# Sequence changes in a nanobody designed against a Bacteroidota antitoxin-domain protein

The target is the antitoxin Xre/MbcA/ParS-like toxin-binding domain-containing protein from Bacteroidota.

Target sequence: MIKLEQYYPGDEEWTAFSTLYRSMPQLAVLTELKNRFLDESLVYVIVGIVGDAALAWAERKIPALDHLRPVDCVGNTGLERRLKTMLMRMG

Starting nanobody, numbered sequentially along the chain: EVQLVESGGGLVQPGGSLRLSCAASGFTLDEDDTIGWVRRAPGKGEELVARVATGYGFTYYADSVKGRFTISADISKNTAYLQMNSLRVEDTAVYYCARGLGTRPGPITADIWGQGTLVTVSS

Backbone model:
């Protein structure tokens, strides 16, 4: 199985991508996700792509994450890069 | 040639149903592909209606269609489907199937577009 973090294009690319979502309409779910994810750029992207289902989605085991949950990626640089790579492919 | 082949449009009364199909030709859909529908009504801009990617555990619906439309992808048949129920006059539009649909702010982008199919909802 190919590991998505191996395709991570770099922090500059992630920053450019995530900046696109900082102006998205605020949803009630945004506050709860900020409590779950230390990196706010992840929160803006997840809410922008997934919408009001973002909290439920972040708790699901995702095939493209080797069946990890998005919340399971917090605090590990490699797993966060895996999640960022997946999000850039989603959006 | 790489293309998306659409079918299933037509004329239907309000409250009726249609099923749109979008078959990949010249390439194979896989679980990482994002595929869905964009619609354009006369005098209006584009609206992302629905999209799915089975490998990402994610299905998107526009608020205007939630609860009425269902998108699915059958990778074994190389085809995506949009089931449209409880159709309203406001759903009248040309529906374009697309692969590689993004959710980025700004213009809707995709790397492969279908030819478009007209859906007319009228009494």

All structures and binding effects are computational predictions, not experimental measurements.

## 1. p.Thr54Ile/p.Pro105Trp

In the starting design, which is the first baseline, CDR2 residue Thr54 grazes target Pro63, and CDR3 residue Pro105 rests against target Leu20, Tyr21 and Met24. With both changes applied, predicted binding is greatly reduced. The mutant cannot be placed reliably on the target. Tryptophan may be too bulky for the proline's site, but the two changes are not separated here.

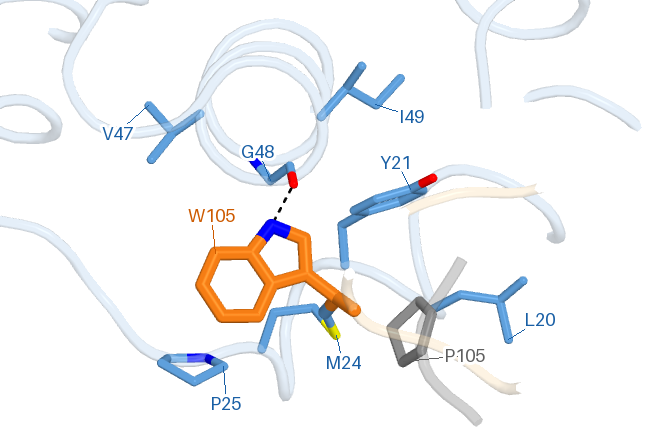
Close-up of p.Pro105Trp, with the old side chain in gray, the new one in orange and target residues, including Leu20, Tyr21 and Met24, in blue. Each close-up shows one of several predicted models, with close polar atoms joined by dashes; a bond that most other predictions lack is treated as absent in the text.

## 2. p.Gly55Leu

Gly55 in CDR2 shares a backbone-to-backbone hydrogen bond with target Ala64. The change has essentially no computed effect on binding and is not kept. Leu55 preserves the bond and adds contact with target Pro63 and Ala64, while binder Tyr56 loses contact with target Arg89. There appears to be room for a side chain, although the gain and loss may cancel.

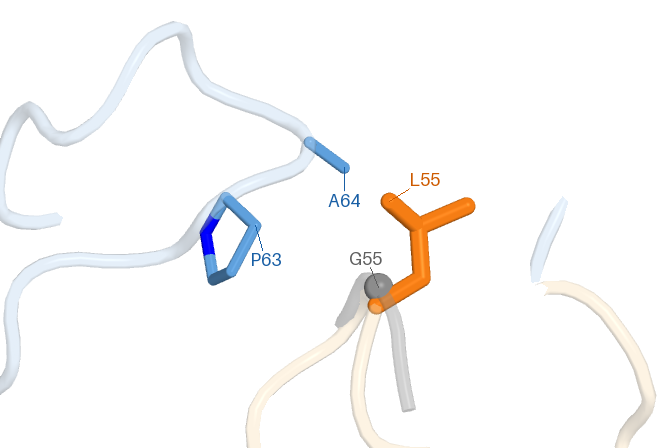
The p.Gly55Leu change beside target Pro63 and Ala64.

## 3. p.Pro105Gly/p.Thr109Tyr

Both positions lie in CDR3: Pro105 meets target Leu20, Tyr21 and Met24, whereas Thr109 has no consistent partner on the target. The mutant's predicted affinity sinks far below the baseline. No dependable binding mode emerges, so the contacts cannot show whether a more flexible loop, the large tyrosine or their combination is responsible.

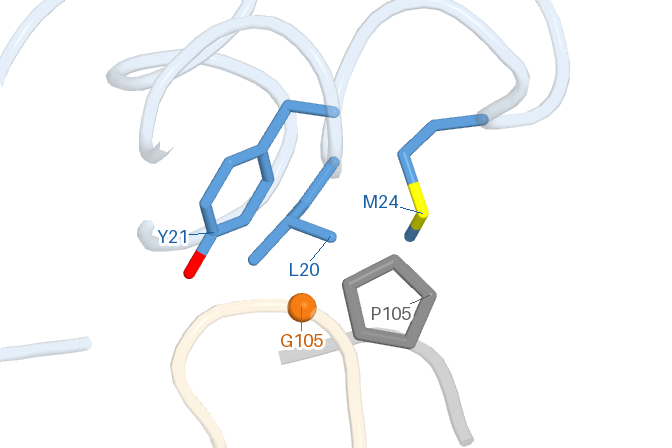
The p.Pro105Gly change with target Leu20, Tyr21 and Met24.

## 4. p.Phe58Leu/p.Thr103Trp

Phe58 in CDR2 covers the hydrophobic target residues Ile49, Val50 and Met90, and Thr103 in CDR3 brushes target Tyr21, Ile49 and Gly91. This mutant is predicted to be affinity-preserving, and the baseline stands.

Leu58 contacts target Val50, Trp57 and Met90. Trp103 lies against target Ile49 and Met90 and forms a main-chain hydrogen bond with target Gly91. Elsewhere, binder Tyr56 parts from target Arg89, and binder Arg104 and Pro105 from target Leu20. Packing seems to be redistributed without net benefit.

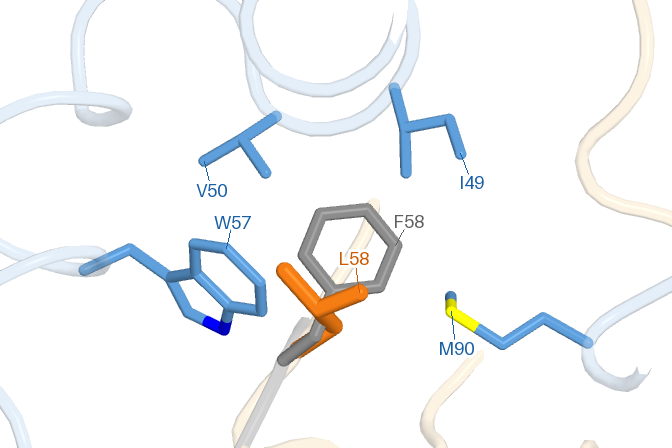
The p.Phe58Leu change among target Ile49, Val50, Trp57 and Met90.

## 5. p.Gly57Phe

The backbone of Gly57 in CDR2 hydrogen-bonds to target Arg60. As a result of the change, predicted affinity falls, and the mutant is set aside. Its position on the target is uncertain. Glycine permits close approach and unusual backbone angles, either of which phenylalanine could obstruct.

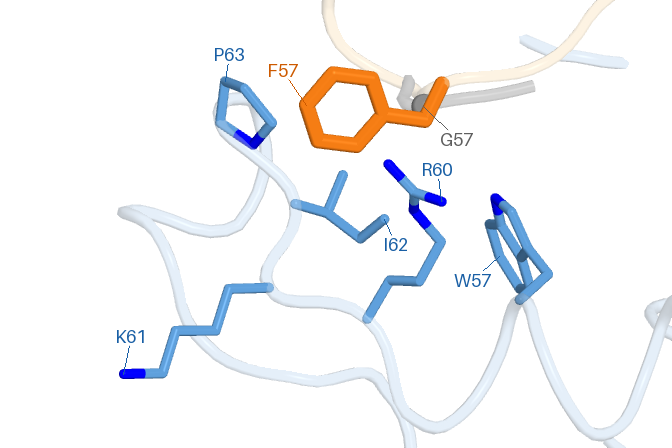
The p.Gly57Phe change near target Trp57 and Arg60 through Pro63.

## 6. p.Tyr56Ile/p.Leu101Ile

Tyr56 in CDR2 sits among target Ala64, Met86, Arg89 and Met90, with its backbone hydrogen-bonded to target Trp57. Leu101 in CDR3 only skims target Met90. There is reason to expect that the pair makes binding much weaker. No well-defined complex results. A short, branched isoleucine probably cannot fill the space of the aromatic ring, although Ile101 may contribute to the loss.

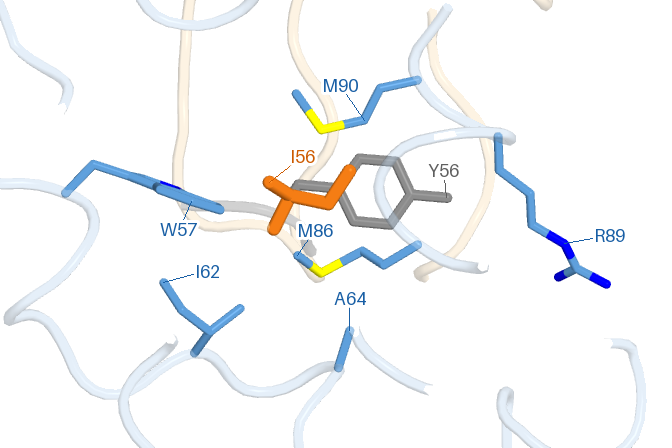
The p.Tyr56Ile change with target Trp57, Ala64, Met86, Arg89 and Met90.

## 7. p.Pro105Gly

Binder Pro105, which lies against target Leu20, Tyr21 and Met24, is now changed alone. With glycine in place, predicted binding is maintained, and the baseline is unchanged.

The Gly105 backbone hydrogen-bonds to target Tyr21. Binder Thr103 and Arg104 gain main-chain bonds with target Gly91, though Arg104 leaves target Leu20. These bonds may compensate for the lost packing. Since the proline is dispensable, the decline in mutant 3 likely stems from p.Thr109Tyr or from the combination.

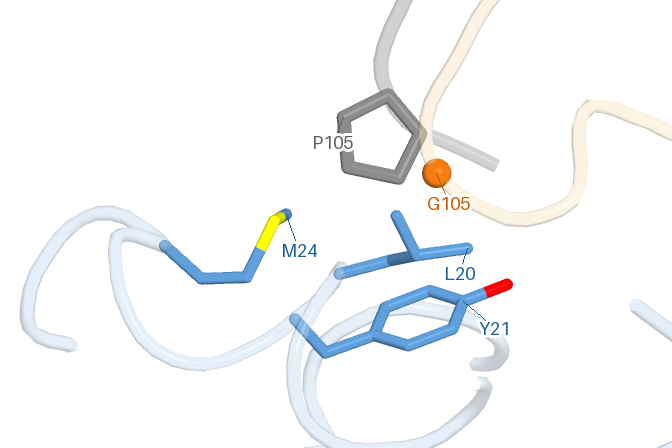
The single p.Pro105Gly change beside target Leu20, Tyr21 and Met24.

## 8. p.Gly102Lys

Gly102 in CDR3 makes only marginal contact with Gly91, the last residue of the target chain. The computed effect on binding is favorable, and this mutant becomes the baseline.

Lys102 hydrogen-bonds to the backbone of target Arg89 and lies against target Gly91, while binder Arg104 loses contact with target Leu20. A long, positive side chain plausibly suits this site, where the end of a helix exposes carbonyl oxygens close to the chain's C-terminus.

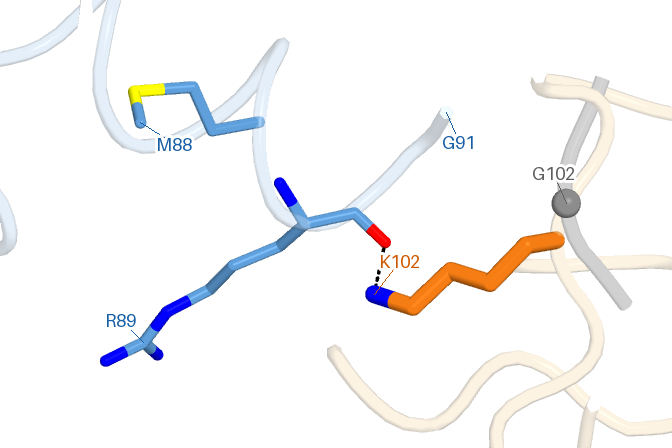
The p.Gly102Lys change near target Met88, Arg89 and Gly91.

## 9. p.Lys102Asp

This change reverses the charge of binder Lys102, which engages the target's Arg89 backbone and Gly91. The mutant's predicted affinity drops below the baseline, so lysine stays.

Asp102 loses the hydrogen bond and scarcely reaches target Gly91. Binder Arg104 regains target Leu20, but binder Phe58 loses target Ile49. Aspartate is short and cannot donate a hydrogen bond to a carbonyl, which supports the proposed role of lysine.

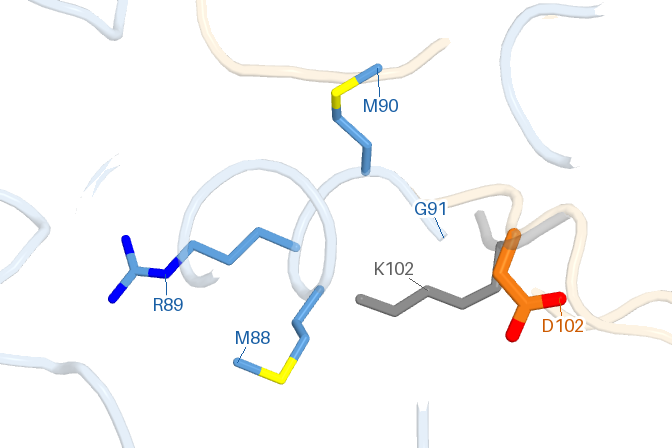
The p.Lys102Asp change alongside target Met88 through Gly91.

## 10. p.Arg51Thr/p.Phe58Tyr/p.Lys102Leu

Arg51 in CDR2 hydrogen-bonds to the backbone of target Met90. Binder Phe58 covers target Ile49, Val50 and Met90, and binder Lys102 engages target Arg89 and Gly91. This mutant is predicted to be strongly affinity-lowering. It has no reliable placement. Removing two positive hydrogen-bond donors and bringing a hydroxyl to a hydrophobic patch could each be costly, but their shares are unknown.

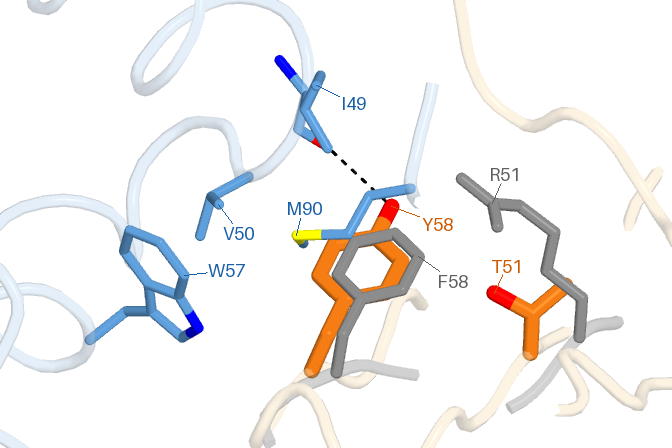
The p.Arg51Thr/p.Phe58Tyr changes with target Ile49, Val50, Trp57 and Met90.

## 11. p.Ala53Gly/p.Phe58Leu

Ala53 in CDR2 makes no persistent target contact, while binder Phe58 meets target Ile49, Val50 and Met90. As a result of the two changes, predicted affinity is gained, and both enter the baseline.

Gly53 lightly touches target Met90, and Leu58 contacts target Val50, Trp57 and Met90. Binder Arg104 recovers target Leu20 but loses its hydrogen bond to target Gly91, against which binder Lys102 also stops packing. Smaller residues may let CDR2 seat more comfortably. Leu58 also appears in the neutral mutant 4, and neither change can be credited alone.

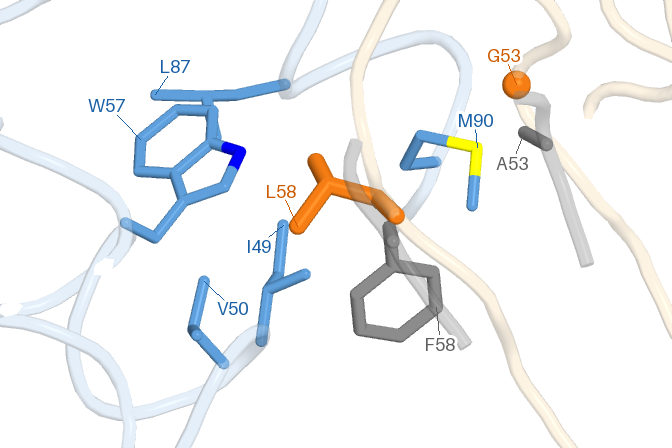
The p.Ala53Gly/p.Phe58Leu changes near target Ile49, Val50, Trp57, Leu87 and Met90.

## 12. p.Asp32Phe/p.Gly53Trp/p.Leu58Trp

Asp32 in CDR1 contacts target Leu4, binder Gly53 grazes target Met90, and binder Leu58 rests on target Val50, Trp57 and Met90. These changes are expected to make binding far weaker. The bound arrangement is unresolved. Three large aromatic side chains probably crowd the interface or distort the loops.

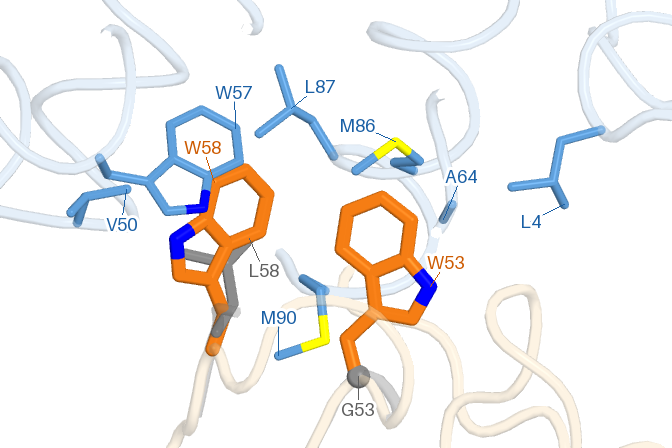
The p.Gly53Trp/p.Leu58Trp changes, with the mutant superimposed on the baseline pose, near target Leu4, Val50, Trp57 and Met90.

## 13. p.Thr54Ile

In the current baseline, binder Thr54 has no stable contact with the target. With isoleucine in place, predicted binding is enhanced, and the change is carried forward.

Ile54 likewise lacks a steady partner, and binder Arg104 loses packing against target Leu20 and Gly91. The contacts do not explain the gain, although an effect on CDR2 shape is possible. The result points toward Trp105 as the liability in mutant 1, with the caveat that the backgrounds differ.

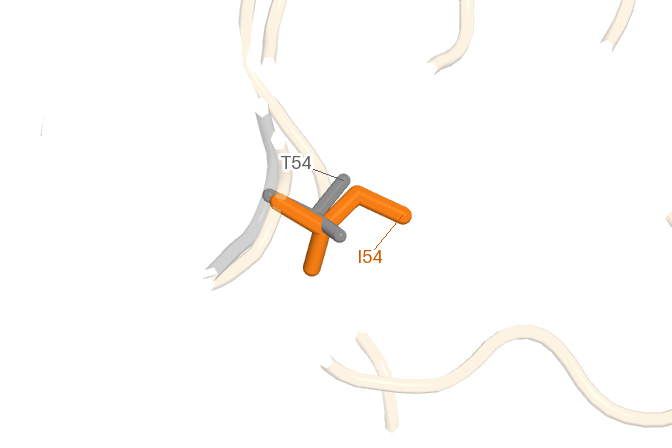
The p.Thr54Ile change, with no target residue near enough to be drawn.

## 14. p.Leu58Phe

Binder Leu58, now touching target Trp57 and Met90, reverts to the starting residue. The modelled effect on binding is unfavorable, and leucine is retained.

Phe58 contacts only target Met90, and the nanobody shifts. Binder Lys66 forms a salt bridge with target Asp52, but binder Asp63 also approaches that negative charge. Binder Lys102 bonds to the target Arg89 backbone, while binder Glu31 leaves target Pro63 and binder Asp32 leaves target Leu4 and Arg89. In this background, the smaller leucine appears to fit better.

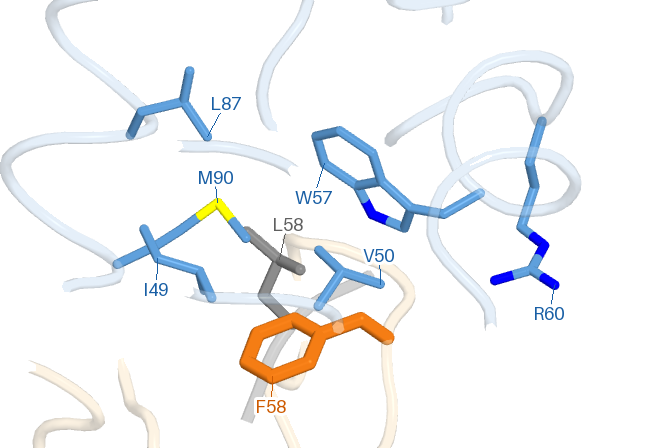
The p.Leu58Phe change among target Ile49, Val50, Trp57 and Met90.

## 15. p.Arg51Phe/p.Gly55Val/p.Thr103Phe

Binder Arg51 now hydrogen-bonds to the target Arg89 backbone and lies against target Met90. Binder Gly55 has its main-chain bond with target Ala64, and binder Thr103 just reaches target Gly91. The mutant's predicted affinity rises above the baseline, and all three changes are adopted.

The nanobody repositions. Phe51 has no lasting target contact, Val55 keeps the bond to target Ala64, and Phe103 covers target Ile49 and Met90, with a main-chain bond to the latter. Binder Lys102 bonds to the target Arg89 backbone, and binder Arg104 gains target Tyr21 and Gly91. Binder Glu31 and Asp32 lose the same contacts as in mutant 14. Hydrophobic coverage by Phe103 is a plausible contributor, but it is not tested alone.

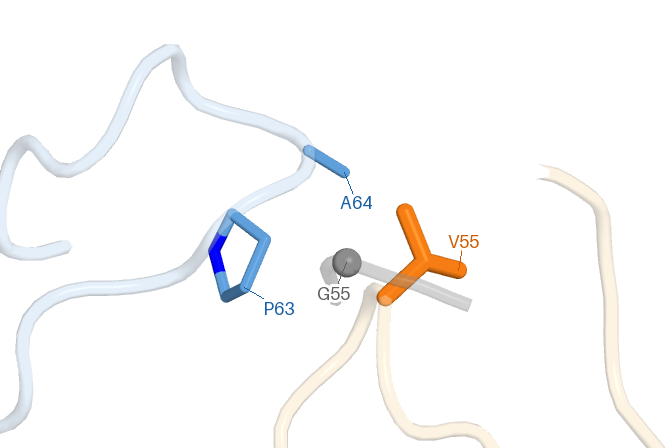
The p.Gly55Val change beside target Pro63 and Ala64.

## 16. p.Tyr56Arg/p.Leu58Phe

Binder Tyr56 contacts target Ala64, Met86 and Met90 and bonds through its backbone to target Trp57. Binder Leu58 meets target Val50 and Trp57. This mutant is computed to be sharply affinity-lowering and is not kept. No trustworthy complex is obtained. Arginine would bring charge into a largely nonpolar site, probably compounding the cost of Phe58 seen in mutant 14.

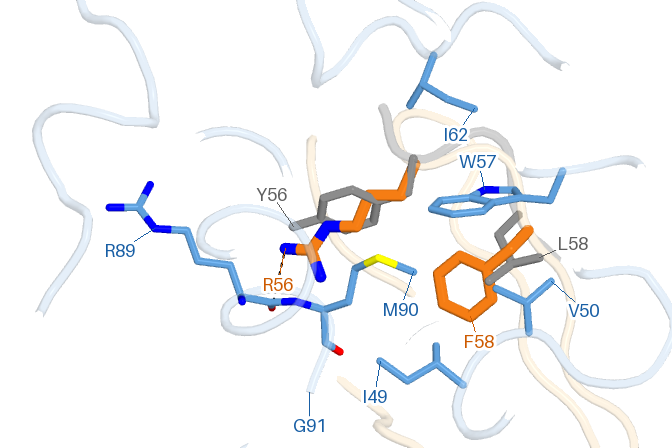
The p.Tyr56Arg/p.Leu58Phe changes near target Val50, Trp57, Arg89 and Met90.

## 17. p.Val55Gly/p.Tyr56Ile

Binder Val55 and Tyr56 bond through their backbones to target Ala64 and Trp57, respectively, and Tyr56 also nestles against target Ala64, Met86 and Met90. There is reason to expect much weaker binding, so the baseline stands.

Both backbone bonds survive, but Ile56 packs only against target Met90. Binder Asp32 gains a salt bridge with target Arg89, and binder Leu58 gains target Met90, apparently without compensating. Because earlier baselines tolerate Gly55, loss of the tyrosine's packing is the likelier cause.

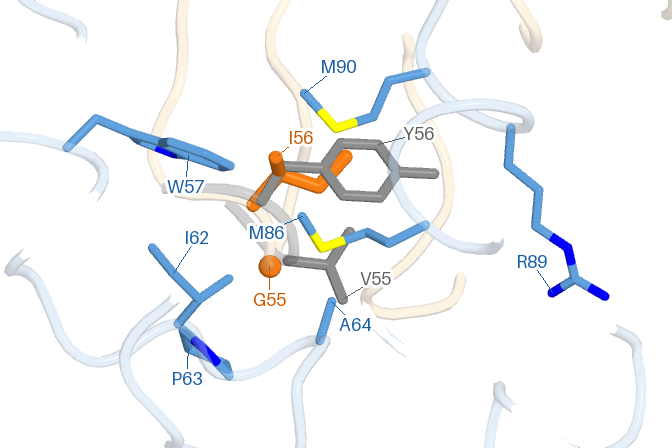
The p.Val55Gly/p.Tyr56Ile changes with target Trp57, Ala64, Met86 and Met90.

## Final design and interface preferences

The best design is mutant 15, which carries p.Arg51Phe/p.Ala53Gly/p.Thr54Ile/p.Gly55Val/p.Phe58Leu/p.Gly102Lys/p.Thr103Phe. It is predicted to bind far better than the starting nanobody, and its interface is modelled with confidence.

Final sequence: EVQLVESGGGLVQPGGSLRLSCAASGFTLDEDDTIGWVRRAPGKGEELVAFVGIVYGLTYYADSVKGRFTISADISKNTAYLQMNSLRVEDTAVYYCARGLKFRPGPITADIWGQGTLVTVSS

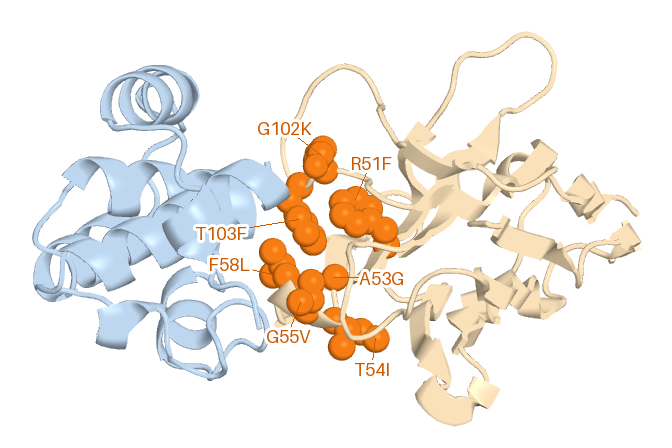
The final complex, with the target in pale blue, the binder in pale orange and side chains that differ from the start as orange spheres.

The predictions favor a CDR2 whose backbone at positions 55, 56 and 57 hydrogen-bonds to target Ala64, Trp57 and Arg60, respectively. They favor tyrosine at 56 against target Ala64, Met86 and Met90, glycine at 57 and, alongside Gly53 and Ile54, leucine at 58 against target Val50 and Trp57. Position 55 accepts glycine or an aliphatic side chain, and Ile54 helps without steady contact.

In CDR3, they favor a long, positive donor such as lysine at 102, directed at the target Arg89 backbone. The best design also places Phe103 over target Ile49 and Met90, and Arg104 against target Tyr21 and Gly91, although neither contribution is isolated.

The predictions disfavor aspartate at binder position 102, phenylalanine at 57 and a return to phenylalanine at 58 in the remodelled loop. Every mutant that replaces Tyr56 fares far worse, as do those with tryptophan at 53, 58 or 105 or tyrosine at 109, though all of these carry more than one change.